Client: My target is a DUF2470 domain-containing protein, with this sequence: MAHTFDDGTLRGVTGHMNNDHSDDNVLIARAFSPLADVIRAEMVTFDGEAGQWHVITADGSEDVIRVPWPGGPITERPEVRREIVALYDAACARLGVTPRPHS

The starting binder is a nanobody: QVQLVESGGGVVQPGRSLRLSCAASGFTIYISLMGWYRQAPGKQRELVAYIVGRIGTIRYADSVKGRFTISRDNSKNTMYLQMNSLKPEDTAVYYCARLALDSDNNRYWGQGTQVTVSS

Predicted structure:
């Protein structure tokens, strides 16, 4: 069973991603979503095994996707930040986008 | 052991309302990411709304915003979808889901309940 984070960690991380890193959400979704042409994305929640994003495509389709952490299962808040940075970097590599020096 | 049972579907005229229920067993909806999806004939299953575990964040697909309301009664382990101002475009089989660990094969789905909106 995946680790469950406390409410403060869930709200803090998803809030930060959606308010300050909304472009990162789109890049991660474009790289890992089975849906084509993602134009909007926001981070919904996460657990010790994966993050989940709400995605909207150009044709108006919507879903929630689940993207496993690149480094595998985690239990601590600093590990979540590390894994999101890893996902961002992997998304950029997949899409041919130059990542910024800090995520 | 995870089981989701939808009810409340039916045939209604445009502009009317329906309330769908999703009774869950084998897990606690209060701590889960729960959602409603729908599938119209010849189309892919699409997200309608979701509610995020204990923090309670609710989101709707653009096509249903302002008309549909997701809710839950944690004491009954049941999720609801109130559908107001129904349109023919809302005609679909509606599924409740526990949005789970990885790919589409690992989501838990109910059997679905048919909603038909026609004059």
């Amino acid at each position: 069973m995946a680790h469950t984070f406390d409410d403060g960690t869930l709200r803090g991380v998803t809030g930060h991603m959606n308010n300050d890193h909304s472009d990162d959400n789109v890049l991660i979704a474009r790289a890992f979503s089975p849906l084509a042409d993602v134009i909007r994305a926001e981070m919904v929640t996460f657990d010790g095994e994966a993050g989940q994003w709400h995605v909207i495509t150009a044709d108006g389709s919507e879903d929630v996707i689940r993207v496993p952490w690149p480094g595998g299962p985690i239990t601590e808040r600093p590990e979540v930040r590390r894994e999101i940075v890893a996902l961002y970097d992997a998304a950029c590599a997949r899409l041919g986008v130059t990542p910024r020096p800090h995520s | 052991q995870v089981q989701l049972v939808e009810s409340g579907g039916g045939v209604v005229q445009p502009g009317r309302s329906l309330r769908l229920s999703c009774a869950a067993s084998g897990f606690t909806i209060y701590i889960s990411l729960m959602g409603w999806y729908r599938q119209a004939p010849g189309k892919q299953r699409e997200l309608v709304a979701y509610i995020v575990g204990r923090i309670g964040t609710i989101r709707y697909a653009d096509s249903v915003k302002g008309r549909f309301t997701i809710s839950r009664d944690n004491s009954k382990n049941t999720m609801y979808l109130q559908m107001n101002s129904l349109k023919p475009e809302d005609t679909a089989v509606y599924y409740c889901a526990r949005l789970a660990l990885d790919s589409d094969n690992n989501r838990y789905w109910g059997q679905g309940t048919q909603v038909t909106v026609s004059s």

Where does it sit?

Consultant: The structures are model-generated and the binding effects are predicted from them, so neither is measured. Numbering runs sequentially along each chain, without an antibody scheme.

The nanobody covers target strands carrying Val44, His54 and Val64, bordered by acidic Glu42, Glu62 and Asp63. Its CDR2 also reaches a target helix bearing Asp7, Leu10 and Arg11.

Client: Binder Arg107, in CDR3, forms a salt bridge with target Asp63 and a hydrogen bond to the Val64 backbone. Does R107K disrupt association?

Consultant: No, predicted association is promoted, and this becomes the baseline. Lysine keeps the salt bridge but loses the hydrogen bond. A positive charge seems sufficient here, though the contacts don't explain the gain.

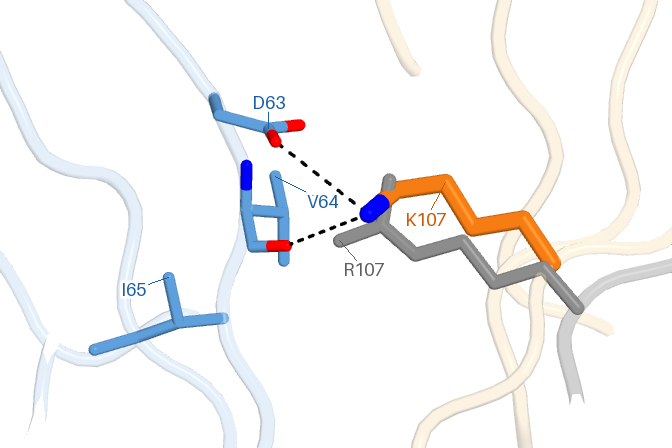
R107K is shown with the old side chain in gray, the new in orange, and target Asp63, Val64 and Ile65 in blue. Only one of the repeated predictions is pictured each time, with dashes for its possible hydrogen bonds; the text goes by what most predictions agree on, which may be fewer bonds.

Client: Binder Ile55, in CDR2, rests against target Asp7, Leu10 and Arg11, its backbone hydrogen-bonding to Arg11. In CDR3, Ala100 grazes target Gln52 and Arg66. What happens with I55T and A100P?

Consultant: Predicted binding decreases sharply, so the baseline stays. The variant has no reliable placement on the target. Threonine offers less hydrophobic surface and proline restricts the backbone, so either could contribute in this sequence.

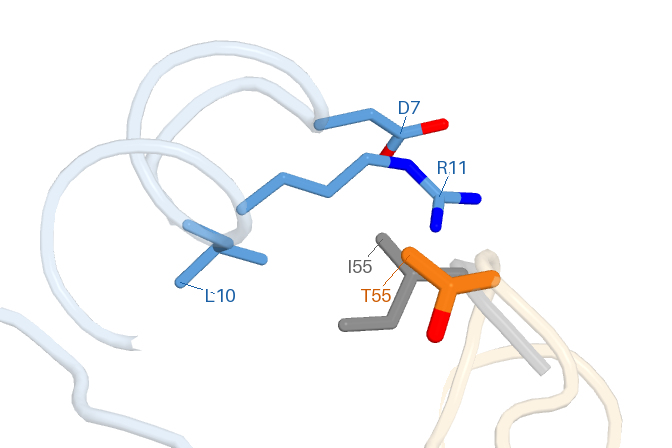
I55T is laid onto the earlier pose, beside target Asp7, Leu10 and Arg11.

Client: Binder Leu99 lies against target Val64, next to the lightly engaged Ala100 of CDR3. Does binding survive L99R and A100G intact?

Consultant: No, it is predicted to weaken greatly, with no dependable bound arrangement. Arginine may put charge against a hydrophobic spot, while glycine may loosen the loop.

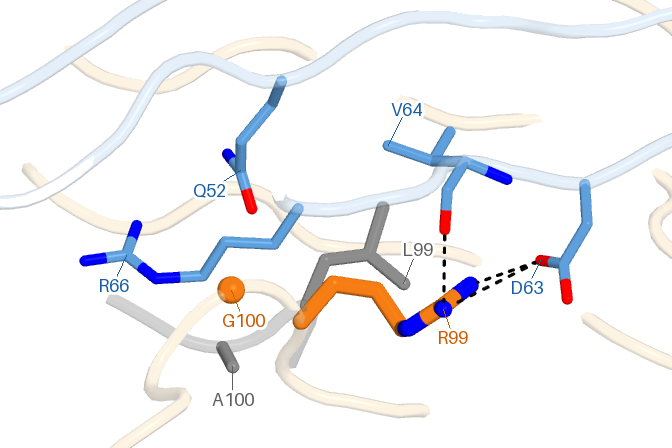
L99R and A100G appear with target Gln52, Asp63, Val64 and Arg66.

Client: Binder Tyr50, in CDR2, covers target Val44, His54 and Val64 and hydrogen-bonds to His54. Binder Lys107 pairs with target Asp63. Do Y50P and K107V disrupt association?

Consultant: Yes, modelled association is severely disrupted, and the binder's position becomes uncertain. Removing both an aromatic ring and a charge probably costs too much, and proline may also distort the backbone.

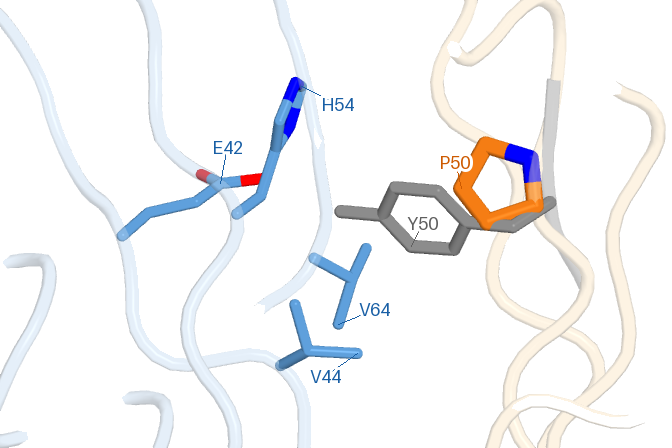
Y50P is overlaid on the earlier pose, near target Glu42, Val44, His54 and Val64.

Client: Take that same ring and salt bridge. What happens with Y50F and K107R?

Consultant: Predicted binding increases, giving a new baseline. Phe50 keeps the ring contacts without the hydrogen bond, and Arg107 keeps the salt bridge and regains its bond to target Val64. Binder Leu33 and Leu47 lose touch with target Val44 and His54, respectively.

Only Y50F now differs from the start, so it earns the credit over that design. Perhaps the hydroxyl's bond doesn't repay the cost of shedding water in this largely hydrophobic patch.

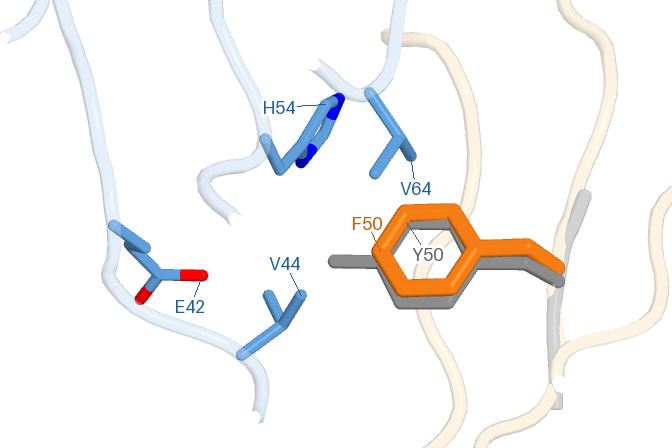
Y50F is shown among target Glu42, Val44, His54 and Val64.

Client: In CDR3, Ser103 touches target Met1, and Asn105 contacts and hydrogen-bonds to target Arg66. Does binding survive S103Y and N105Q intact?

Consultant: Yes, predicted binding is about the same, and the baseline stays. Tyr103 meets target Pro34 and Ile65 and hydrogen-bonds to Asp63, while Gln105 finds no lasting partner. The gains and losses may cancel.

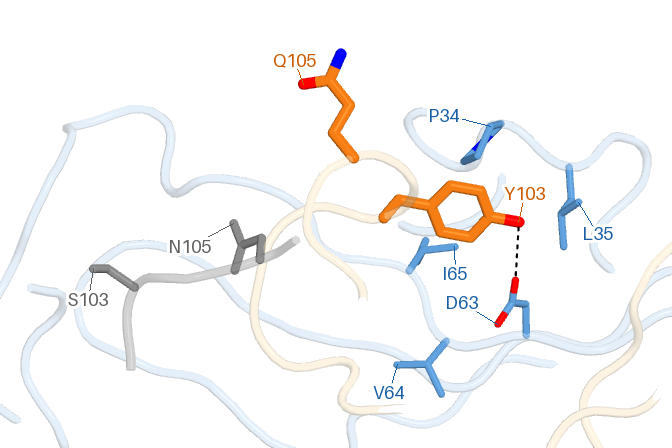
S103Y and N105Q appear near target Pro34, Asp63 and Ile65, with the old binder laid onto the new pose.

Client: Binder Phe50 covers target Val44, His54 and Val64, and Ser103 still touches target Met1. Do F50Y and S103Y disrupt association?

Consultant: Yes, computed association weakens. Tyr50 regains its bond to target His54, Tyr103 now meets target Glu49, and binder Leu33 returns to target Val44. This fits a preference for phenylalanine at 50, though either mutation could contribute.

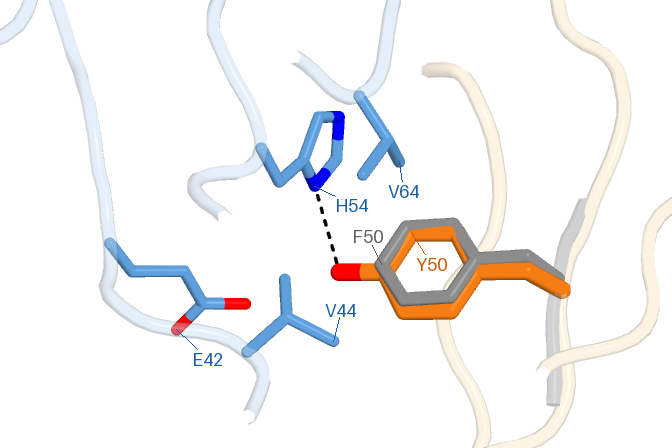
F50Y is shown with target Glu42, Val44, His54 and Val64.

Client: Binder Val52, in CDR2, sits against target Thr45. What happens if I introduce V52I?

Consultant: Predicted binding decreases steeply. Isoleucine touches target Val44 as well as Thr45, and binder Arg59 settles against target Glu42. These added contacts don't explain the drop, but the space may be too tight to take another methyl group without strain.

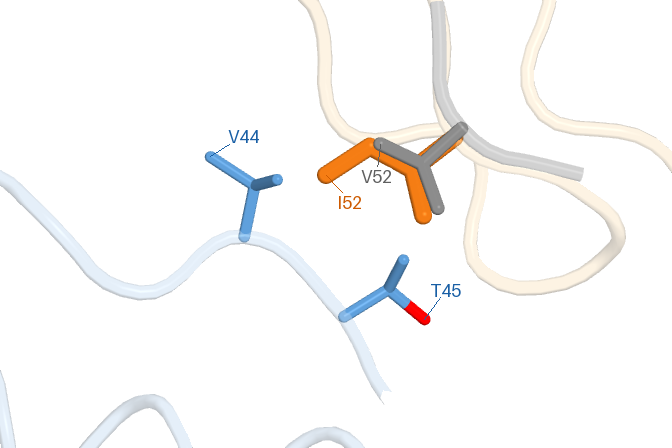
V52I appears beside target Val44 and Thr45.

Client: Return to binder Phe50 on the target strands and Ser103 at target Met1. Does binding survive F50Y and S103R intact?

Consultant: No, it is expected to weaken greatly. Binder Tyr50 again bonds to target His54, Leu33 returns to target Val44, and Arg103 forms a salt bridge with target Glu49. This variant differs from the F50Y and S103Y pair only at 103, so arginine appears less suitable than tyrosine there, for reasons the contacts don't reveal.

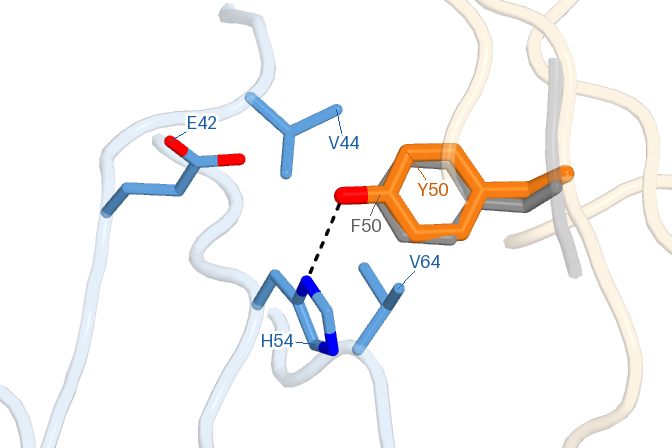
F50Y is drawn against target Glu42, Val44, His54 and Val64.

Client: Binder Leu33, in CDR1, only brushes target Gln52 and Val64, while binder Leu99 rests on that valine. Do L33S and L99S disrupt association?

Consultant: Yes, predicted association is badly disrupted, and no convincing complex emerges. Small polar serines probably leave target Val64 poorly covered. Both variants that replace Leu99 fare poorly, although neither isolates it.

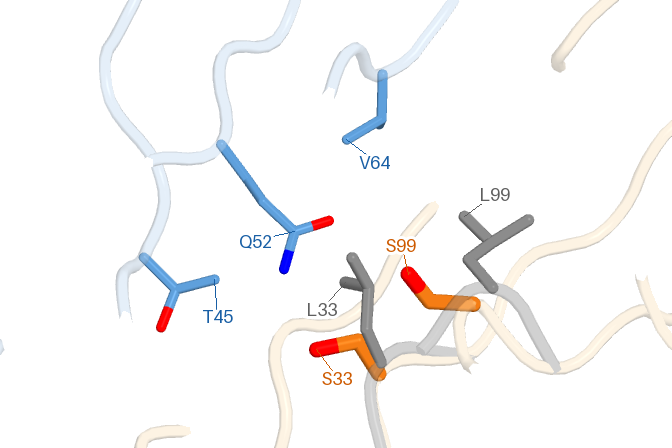
L99S and L33S are laid onto the earlier pose, with target Thr45, Gln52 and Val64.

Client: Binder Ile55 lies along the target helix at Asp7, Leu10 and Arg11, and Ser103 meets target Met1. What happens with I55L and S103T?

Consultant: Computed binding falls sharply, leaving the binder without a clear position. Both mutations look conservative, but leucine branches farther from the backbone and may fit the helix poorly. Threonine at 103 could also be responsible.

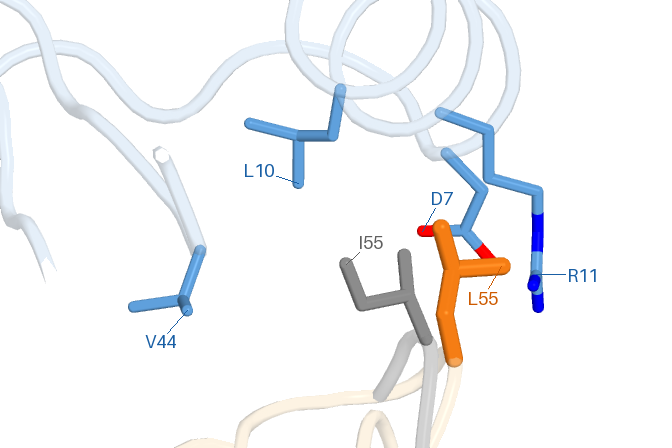
I55L is overlaid on the earlier pose, near target Asp7, Leu10, Arg11 and Val44.

Client: Binder Phe50 sits on target Val44, His54 and Val64, and Asn105 bonds to target Arg66. Does binding survive F50W and N105E intact?

Consultant: No, modelled binding weakens drastically, with no trustworthy placement. Tryptophan may be too bulky for this patch, and glutamate adds negative charge near an already acidic surface. Their effects can't be separated.

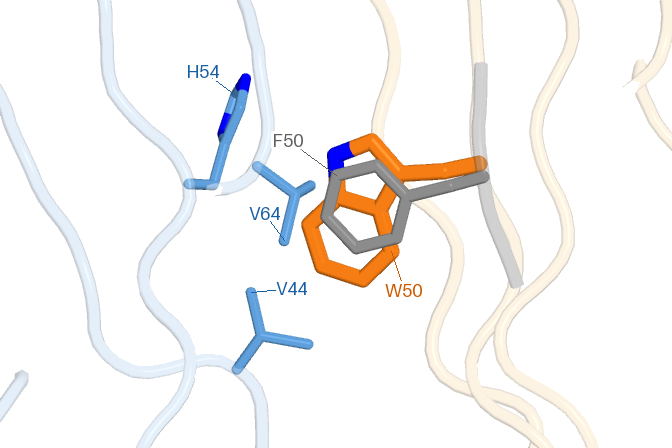
F50W is shown with target Val44, His54 and Val64.

Client: Again, take binder Ile55 on the target helix and Ser103 at target Met1. Do I55W and S103V disrupt association?

Consultant: Yes, predicted association suffers heavily. Trp55 touches target Asp7 and Arg11 but loses Leu10 and the backbone bond to Arg11, while Val103 only skims target Glu49. Binder Arg54 loses its bond to the target Phe5 backbone, though Arg59 gains contact with target Glu42. The large ring may push CDR2 out of place, but position 103 could share the blame.

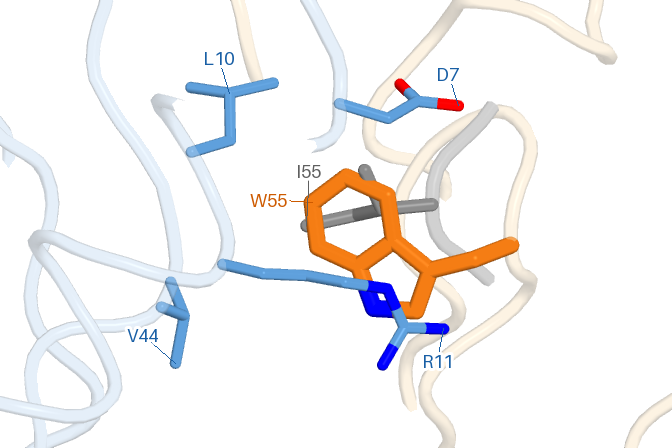
I55W appears with target Asp7, Leu10, Arg11 and Val44.

Client: Binder Ile55 has those same helix contacts, and Ala100 grazes target Gln52. What happens with I55T and A100P on the present baseline?

Consultant: Predicted binding increases, and this becomes the baseline. Thr55 lets go of target Asp7 but keeps Leu10, Arg11 and the backbone bond, and the Pro100 backbone hydrogen-bonds to target Gln52. Binder Arg54 trades its bond to target Phe5 and salt bridge with Asp7 for contacts with Thr4 and Leu10. Binder Val52 gains target Val44, while binder Asn105 no longer rests on target Arg66.

Proline may steady CDR3 while threonine lets CDR2 resettle. Yet the same pair fares far worse alongside binder Tyr50 and Lys107, so its benefit apparently depends on Phe50, Arg107 or both.

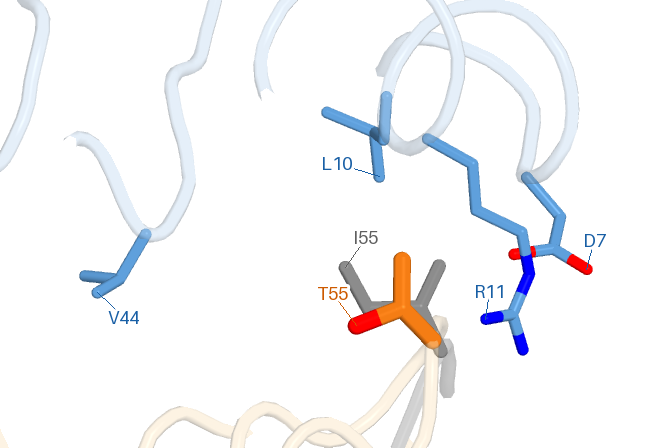
I55T is shown beside target Asp7, Leu10, Arg11 and Val44.

Client: Binder Asp102, in CDR3, touches and hydrogen-bonds to target Thr4. Its backbone bonds to target Asp47, with the two negative charges close together. Does binding survive D102V intact?

Consultant: No, it is predicted to weaken. Valine keeps the backbone bond and touches target Ala2, Asp47 and Glu49, but loses Thr4, and binder Ser103 leaves target Met1. The polar link to Thr4 seems worth more than relief from the charge repulsion.

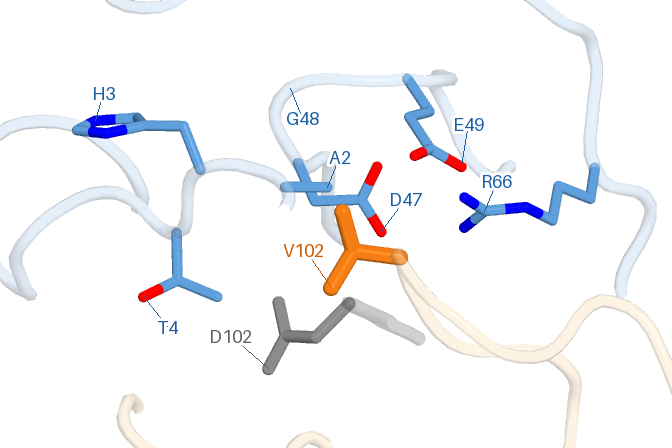
D102V is shown among target Ala2, Thr4, Asp47 and Glu49.

Client: Binder Arg59, in CDR2, forms a salt bridge with target Glu42, and the Pro100 backbone bonds to target Gln52. Do R59T and P100G disrupt association?

Consultant: Yes, computed association is strongly disrupted. Thr59 touches target His54 instead, and the backbones of binder Gly100 and Leu99 bond to target Arg66 and Gln52, respectively. Binder Asp102 parts from target Asp47, and Ser103 from target Met1. The lost salt bridge, a more flexible CDR3 or both could account for it.

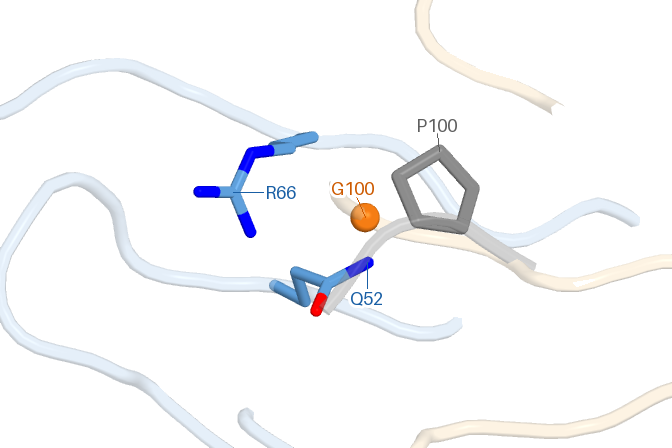
P100G appears with target Gln52 and Arg66.

Client: Which variant ranks highest overall?

Consultant: The one carrying Y50F, I55T and A100P. It is predicted to bind far better than the start, with a confidently modelled interface. Its sequence is: QVQLVESGGGVVQPGRSLRLSCAASGFTIYISLMGWYRQAPGKQRELVAFIVGRTGTIRYADSVKGRFTISRDNSKNTMYLQMNSLKPEDTAVYYCARLPLDSDNNRYWGQGTQVTVSS

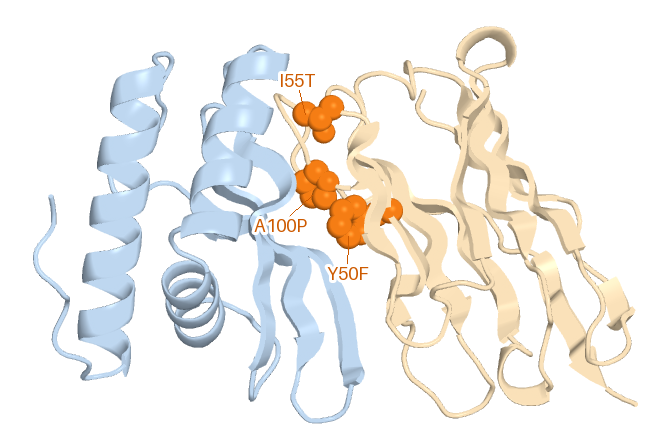
The whole final complex shows the target in pale blue and the binder in pale orange, with side chains that differ from the start as orange spheres.

Client: So what does this target want from a binder?

Consultant: The predictions favor closely fitted hydrophobic side chains over target Val44, His54 and Val64: phenylalanine at binder position 50, valine at 52 and probably leucine at 99. Around them, they favor positive charges facing acidic residues, with arginine or lysine at 107 for target Asp63 and probably arginine at 59 for target Glu42. Binder framework residues Tyr37 and Leu47 also meet the acidic edge, though no variant tests them.

At the target helix, a compact side chain branched near the backbone seems to suit position 55. Threonine there, paired with proline at 100, does best when Phe50 and Arg107 are present. Aspartate at 102 supplies a useful polar link to target Thr4.

The predictions argue against extra bulk at 52 and valine at 102. Less certainly, because those mutations come in pairs, they disfavor tryptophan at 50 or 55, polar residues at 99, glycine at 100 and arginine at 103.